The target is a cupin type-2 domain-containing protein.

Target sequence: MLTPATVGSTSGFMGVAIVQPGDRIGEHYHPYSEEFVYVVCGELEVDLDGEPHPLRPEQGLMIPINMRHRFRNVGNVEARIVFHLGPLAPRPALGHVDTEGTDTVAAAPADRAQVRS

Starting minibinder sequence: GKPEVDIELESEDDSPDVQRIKRILTRGKDLAREELPEGSSNSITLEIPDLNGIKLKIRAKNFSASKFYDFALKNGLFSEDDELINQVFYFLMV

Backbone model:
Amino acid sequence: MLTPATVGSTSGFMGVAIVQPGDRIGEHYHPYSEEFVYVVCGELEVDLDGEPHPLRPEQGLMIPINMRHRFRNVGNVEARIVFHLGPLAPRPALGHVDTEGTDTVAAAPADRAQVRS
Amino acid sequence: GKPEVDIELESEDDSPDVQRIKRILTRGKDLAREELPEGSSNSITLEIPDLNGIKLKIRAKNFSASKFYDFALKNGLFSEDDELINQVFYFLMV
């Protein structure tokens, strides 16, 4: 995987996230980073500003800075995504704002995010 | 009751760096179970295939990476300029 430490990049990082059936990556947003996601396997839904969108293998997604998102495994098998976030926040904790339980405020419109296959 | 926070590092590497990451995550988890009111609904396994030549797999349940990072810093488990630990937490902030 590509990180600033492995390739000398100062702009972002890439990894793999695995979500078991019925599990989720809880709702949050990234104040400094765009997030690119590619679905390797499994059946996911991504909630973008509260709006569910299906994600299936071989689809890609870009999530804009400050857009709230949640990934839910809605299938019966493990889901795997490759993700990249960039640019980096100045510190890790500044790069991620947990929003589960704050459903009274909508973030930017979901039409800024795009699913690509 | 509320689901407990859990985080566990899996690695075949037992180098000092891996041992340090394990210690920080384990100690932070033990303290967090006593002091954080609740985790997140974030349950995920993260694969980091190459962090300074080390492959890591981190399984997290009911986990908020940002709260855990701030909590572990506050409790002196690592310093803010610790490059290795900051890289791990960048990944956990997915």

Every structure and binding effect described here is a computer prediction, with none measured.

## Mutant 1

The binder receives S43->T in its second strand and S66->E in its second helix, and computed binding goes up. Where S66 only grazes the target, E66 rests against target A93 and hydrogen-bonds to H96, despite the like charge of nearby D98. T43 gives up a backbone hydrogen bond to target R24, while binder S40 and S41 gain bonds to target R24 and G26. Either mutation could be responsible, and both pass into the incumbent, the best design so far.

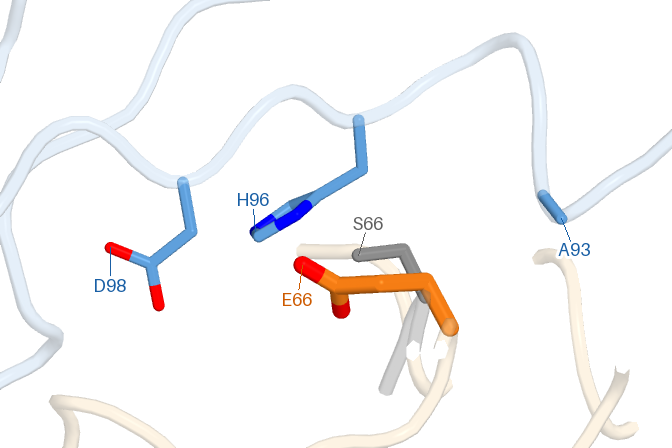
S66->E is shown with the old side chain gray, the new one orange, and target A93, H96 and D98 blue. In every panel, a dashed line is a polar contact in that particular model; the text counts only contacts that most of the models share.

## Mutant 2

With I44->A in the second strand and K67->R in the second helix, computed binding goes down sharply. I44 lies against target V19 and I25, which the shorter alanine hardly reaches, and neither residue at binder position 67 makes a lasting contact. Lost hydrophobic packing may matter in this setting, but neither mutation is tested alone.

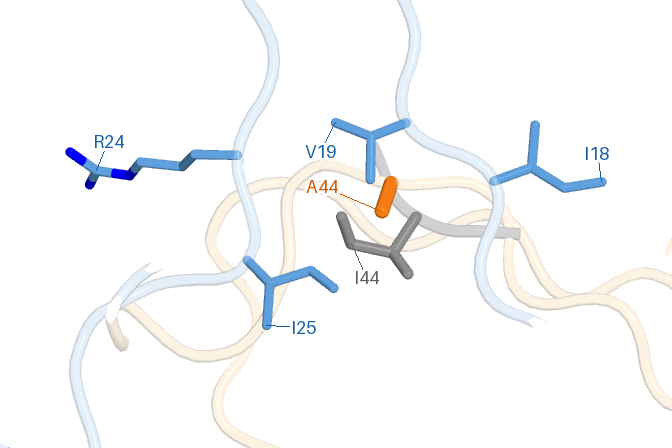
I44->A is shown beside target I18, V19, R24 and I25.

## Mutant 3

Combining L46->W, Y69->F and E83->K gives a mutant far inferior by the score. In the incumbent, strand residue L46 meets target A17 and F83, helical Y69 meets target P92 and A93, and E83 has no steady partner. The mutant cannot be placed reliably, so crowding by tryptophan is only a conjecture.

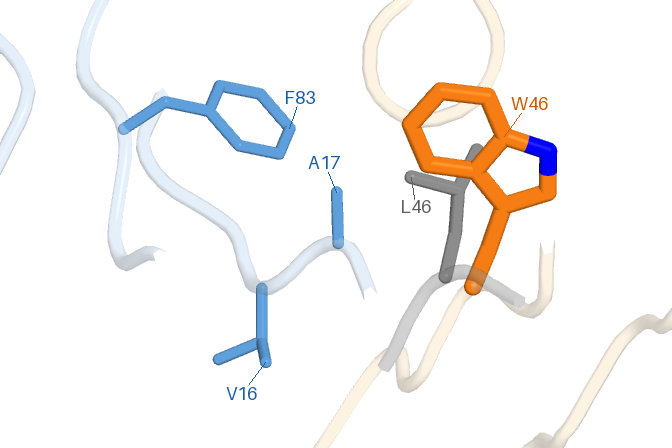
L46->W appears with target V16, A17 and F83.

## Mutant 4

S41->Y, N42->W and L46->Y put aromatic rings in and just before the second strand, and computed binding goes down steeply. The original residues contact target D23 through G26, plus A17 and F83. The rings may be too bulky there, though no dependable complex emerges to confirm it.

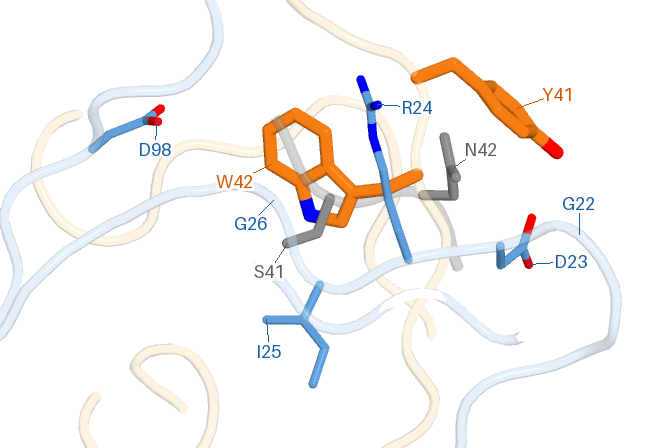
N42->W and S41->Y are drawn with target G22 through G26 and D98.

## Mutant 5

The mutant carrying N42->S, L46->M and Y90->W is inferior by the score. Binder position 42 shifts from target D23 and R24 to I25 and G26, while M46 keeps leucine's partners. In the third helix, W90 still lies against target F13 and the loop around R91, but lacks tyrosine's hydrogen bond to the target A89 backbone. The missing hydroxyl is one plausible cost.

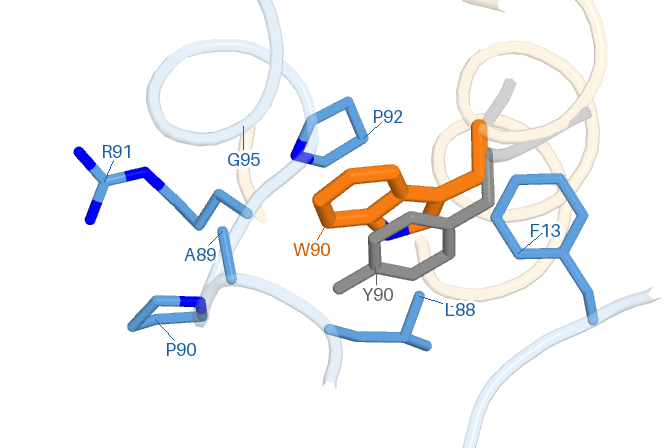
Y90->W is shown with target F13 and L88 through P92.

## Mutant 6

Computed binding goes down with S40->A, D70->V and E83->K. Loop residue 40 keeps its contacts with target D98 and E100 but loses its backbone bond to R24, and binder S41 lets go of target I25 and G26. The helical V70 and K83 only brush the target, so a disturbed loop may contribute.

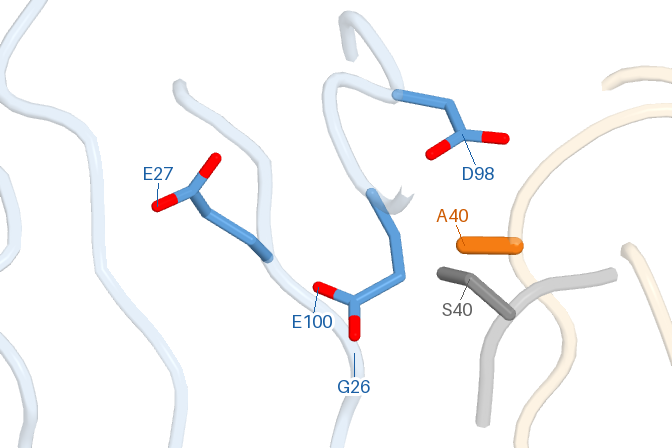
S40->A appears beside target G26, E27, D98 and E100.

## Mutant 7

E47->Q, D50->L and V94->Q leave the design far inferior by the score. In the incumbent, strand residue E47 forms a salt bridge with target R80, terminal V94 touches target F83, and loop residue D50 has no steady contact. No trustworthy arrangement is found for the mutant. Removing the charge or making the terminal side chain polar could each be costly.

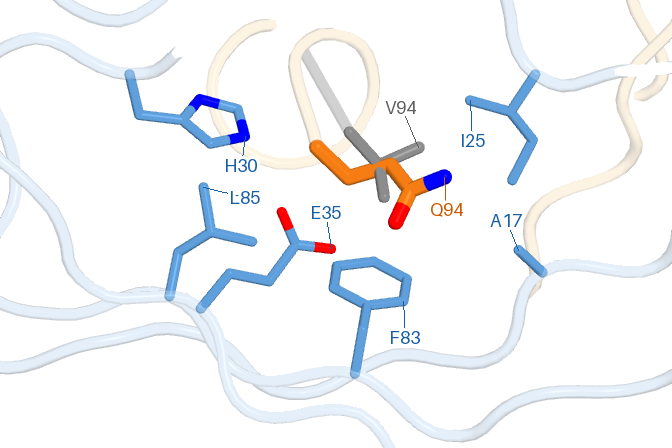
V94->Q is drawn with target A17, I25, H30, E35, F83 and L85.

## Mutant 8

After N42->Q and L46->R in the second strand, computed binding goes down heavily. The new contacts are uncertain, but arginine brings a charge to where leucine meets the nonpolar target A17 and F83. Burying a charge without a partner is usually unfavorable.

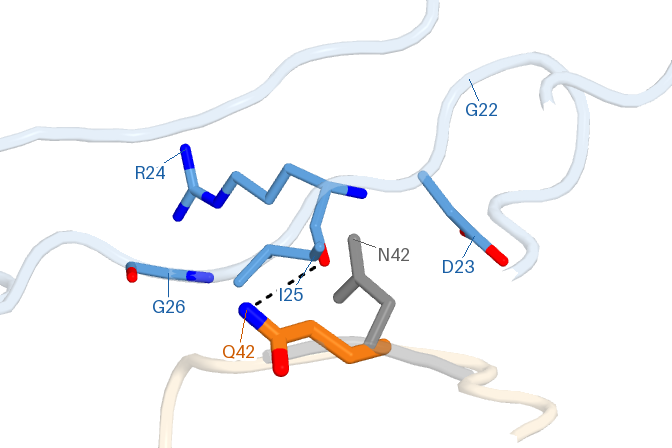
N42->Q is shown alongside target G22 through G26.

## Mutant 9

S40->T, E47->Q and Y90->D together are far inferior by the score. The binder has no reliable placement. Likely liabilities are the loss of the charge facing target R80 and the substitution of a small acid for the ring that covers target F13, L88 and P92.

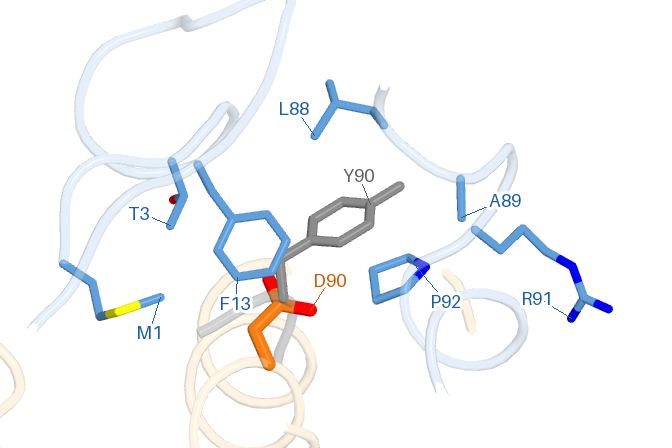
Y90->D appears with target F13, L88, A89, R91 and P92.

## Mutant 10

With N52->L in a loop and E66->G in the second helix, computed binding goes far down. N52 has no regular partner, whereas E66 contacts target A93 and H96. Glycine removes that side chain and may loosen the helix, although the modelled complex is too uncertain to tell.

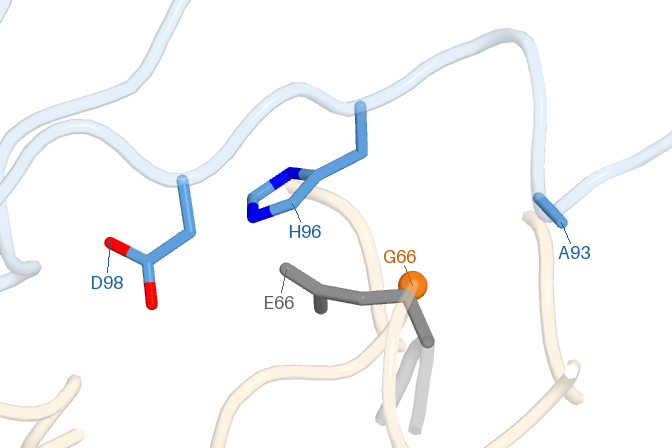
E66->G is shown near target A93, H96 and D98.

## Mutant 11

The strand mutations T45->L and E47->Y prove far inferior by the score. T45 and E47 pair their backbones with target I18 and V16, as strands do in a sheet. The mutant loses both pairings and the salt bridge to target R80, with L45 just grazing target V16 and Y47 finding no steady partner. This suggests that the strand has slipped from its site.

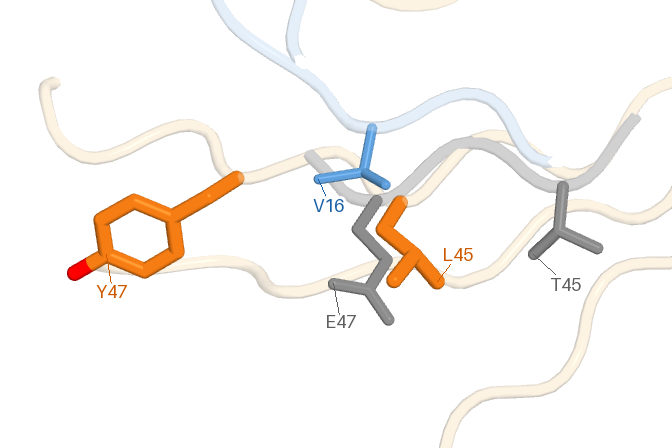
T45->L and E47->Y are drawn with target V16, the old binder overlaid on the new pose.

## Mutant 12

N42->H, L51->M and E80->L send computed binding down by a wide margin. H42 trades target D23 and R24 for I25, and loop position 51 remains without a steady contact. In another binder loop, E80 forms a salt bridge to target R91, which L80 scarcely touches. That lost charge pair may explain part of the drop.

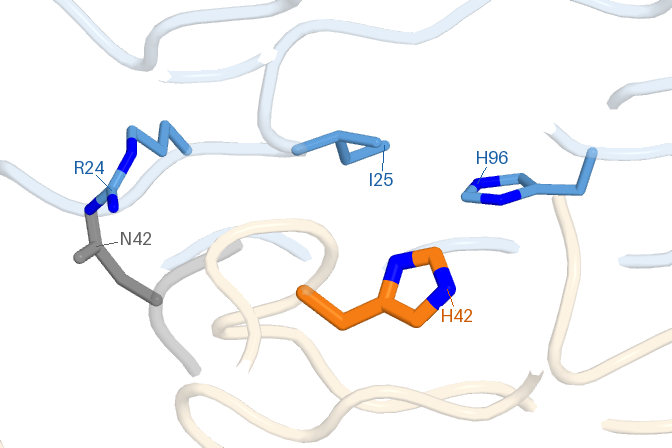
N42->H appears with target R24, I25 and H96, the old binder overlaid on the new pose.

## Mutant 13

A strand bearing L46->K and E47->D makes the design far inferior by the score. Without a credible complex, the reasons are inferred: lysine puts a charge by nonpolar target A17 and F83, and aspartate, one carbon shorter than glutamate, may reach target R80 poorly.

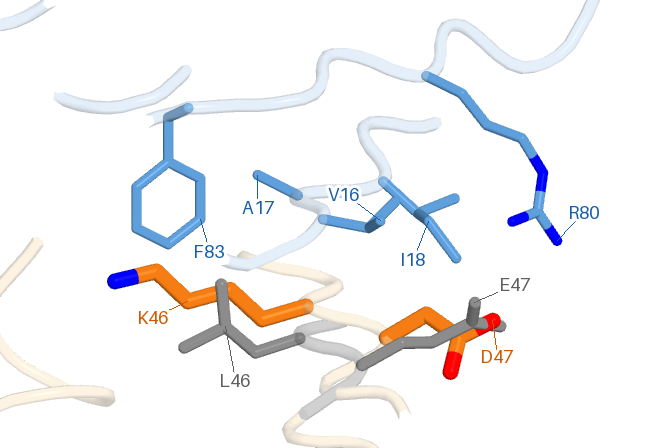
E47->D and L46->K are superimposed on the earlier pose beside target V16, A17, I18, R80 and F83.

## Mutant 14

Computed binding goes down sharply with E47->Q, D50->E and E80->F. The mutant's position on the target is unresolved, but it lacks the acids that pair with target R80 and R91. Every mutant containing E47->Q fares badly, which implicates that charge without isolating it.

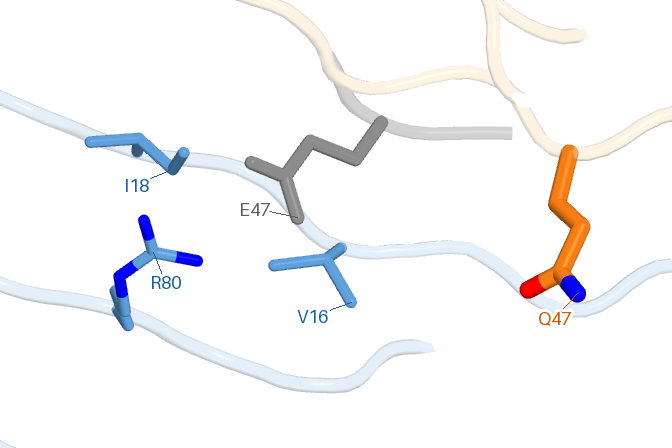
E47->Q is superimposed on the earlier pose beside target V16, I18 and R80.

## Mutant 15

N42->S, I44->A and L46->I alter the second strand, and computed binding goes up. S42 leaves target D23 and R24 to lie against I25 and hydrogen-bond to the G26 backbone. Binder T43 takes over the pairing with target R24, and binder S64 gains a bond to target D98. A44 makes only glancing contact, and I46 keeps target A17 but not F83.

N42->S and I44->A each occur in an earlier inferior mutant, so their effects may depend on their companions. The branched isoleucine, which favors strands, may help. All three enter the incumbent.

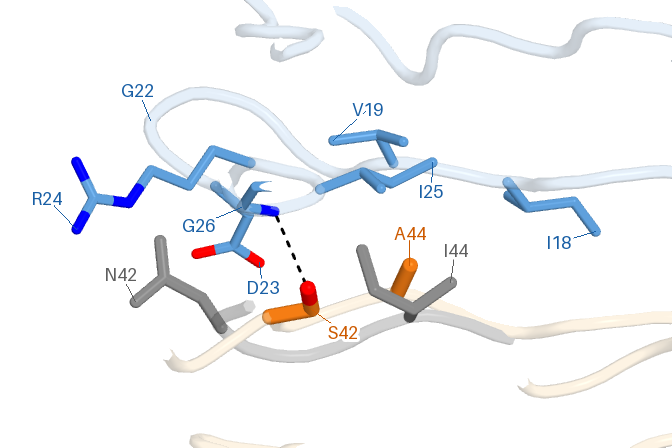
N42->S and I44->A are shown with target I18, V19 and G22 through G26.

## Mutant 16

V5->P and E66->K leave computed binding essentially unchanged. K66 gives up glutamate's bond to the target D98 backbone, escapes the like-charge pairing, and rests against target A93 and H96. These effects may cancel, while loop position 5 has no lasting contact either way. The incumbent stays.

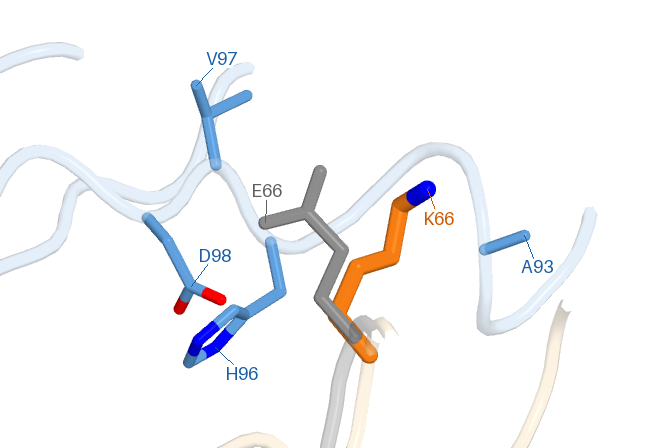
E66->K appears with target A93, H96, V97 and D98.

## Mutant 17

With K29->R in the first helix and E66->K and K67->R in the second, the mutant is superior by the score. K66 again removes an acid near target D98 and meets A93, R67 now grazes target D98, and R29 has no steady partner. A more positive helix may suit the acidic D98, but the contacts do not clearly explain the difference from mutant 16. All three mutations are kept.

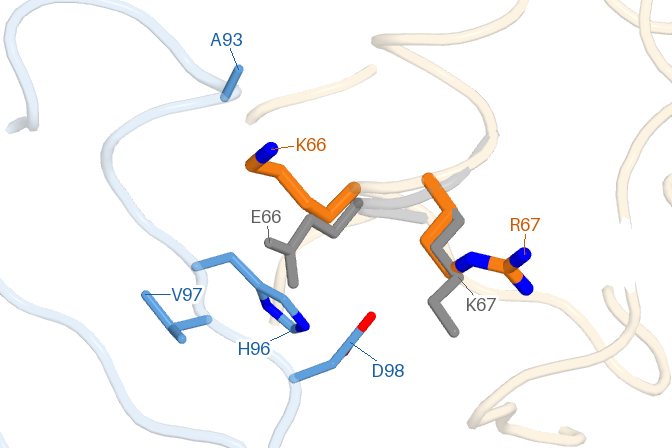
E66->K and K67->R are drawn with target A93, H96, V97 and D98.

## What the target favors

Mutant 17 is the best design overall, far superior to the start by the score, and its interface is predicted with confidence.

Final sequence: GKPEVDIELESEDDSPDVQRIKRILTRGRDLAREELPEGSSSTATIEIPDLNGIKLKIRAKNFSAKRFYDFALKNGLFSEDDELINQVFYFLMV

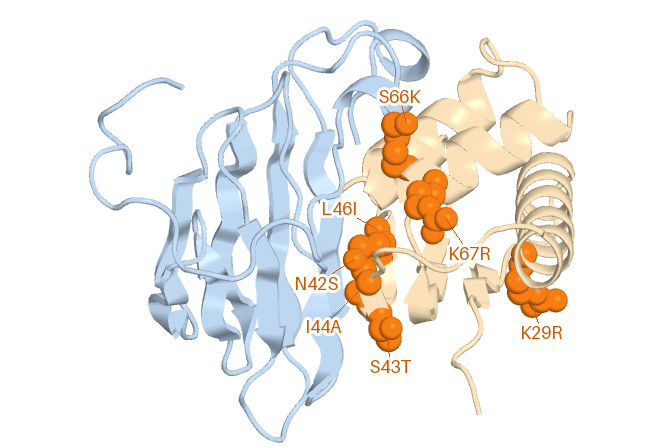
The whole complex shows the target pale blue, the binder pale orange, and side chains that differ from the start as orange spheres.

The predictions favor a binder strand whose T43, T45 and E47 pair backbone to backbone with target R24, I18 and V16. Small residues at binder positions 42 and 44 work in combination with isoleucine at 46, which meets target A17. Glutamates at binder positions 47 and 80 supply salt bridges to target R80 and R91.

Elsewhere, the models favor aromatic and hydrophobic side chains. Binder Y69, F89, Y90 and M93 gather around target P92, with Y90 also hydrogen-bonding to the neighboring target backbone, while binder F91 and V94 meet target F13 and F83, respectively. Near target A93 and D98, the best design has basic residues at 66 and 67, though lysine at 66 shows no clear benefit of its own.

Because the mutations come in groups, the warnings are tentative. The predictions disfavor aromatic or charged residues at binder position 46, bulky rings at 41 and 42, glycine at 66, a polar side chain at 94, and replacement of E47, E80 or Y90.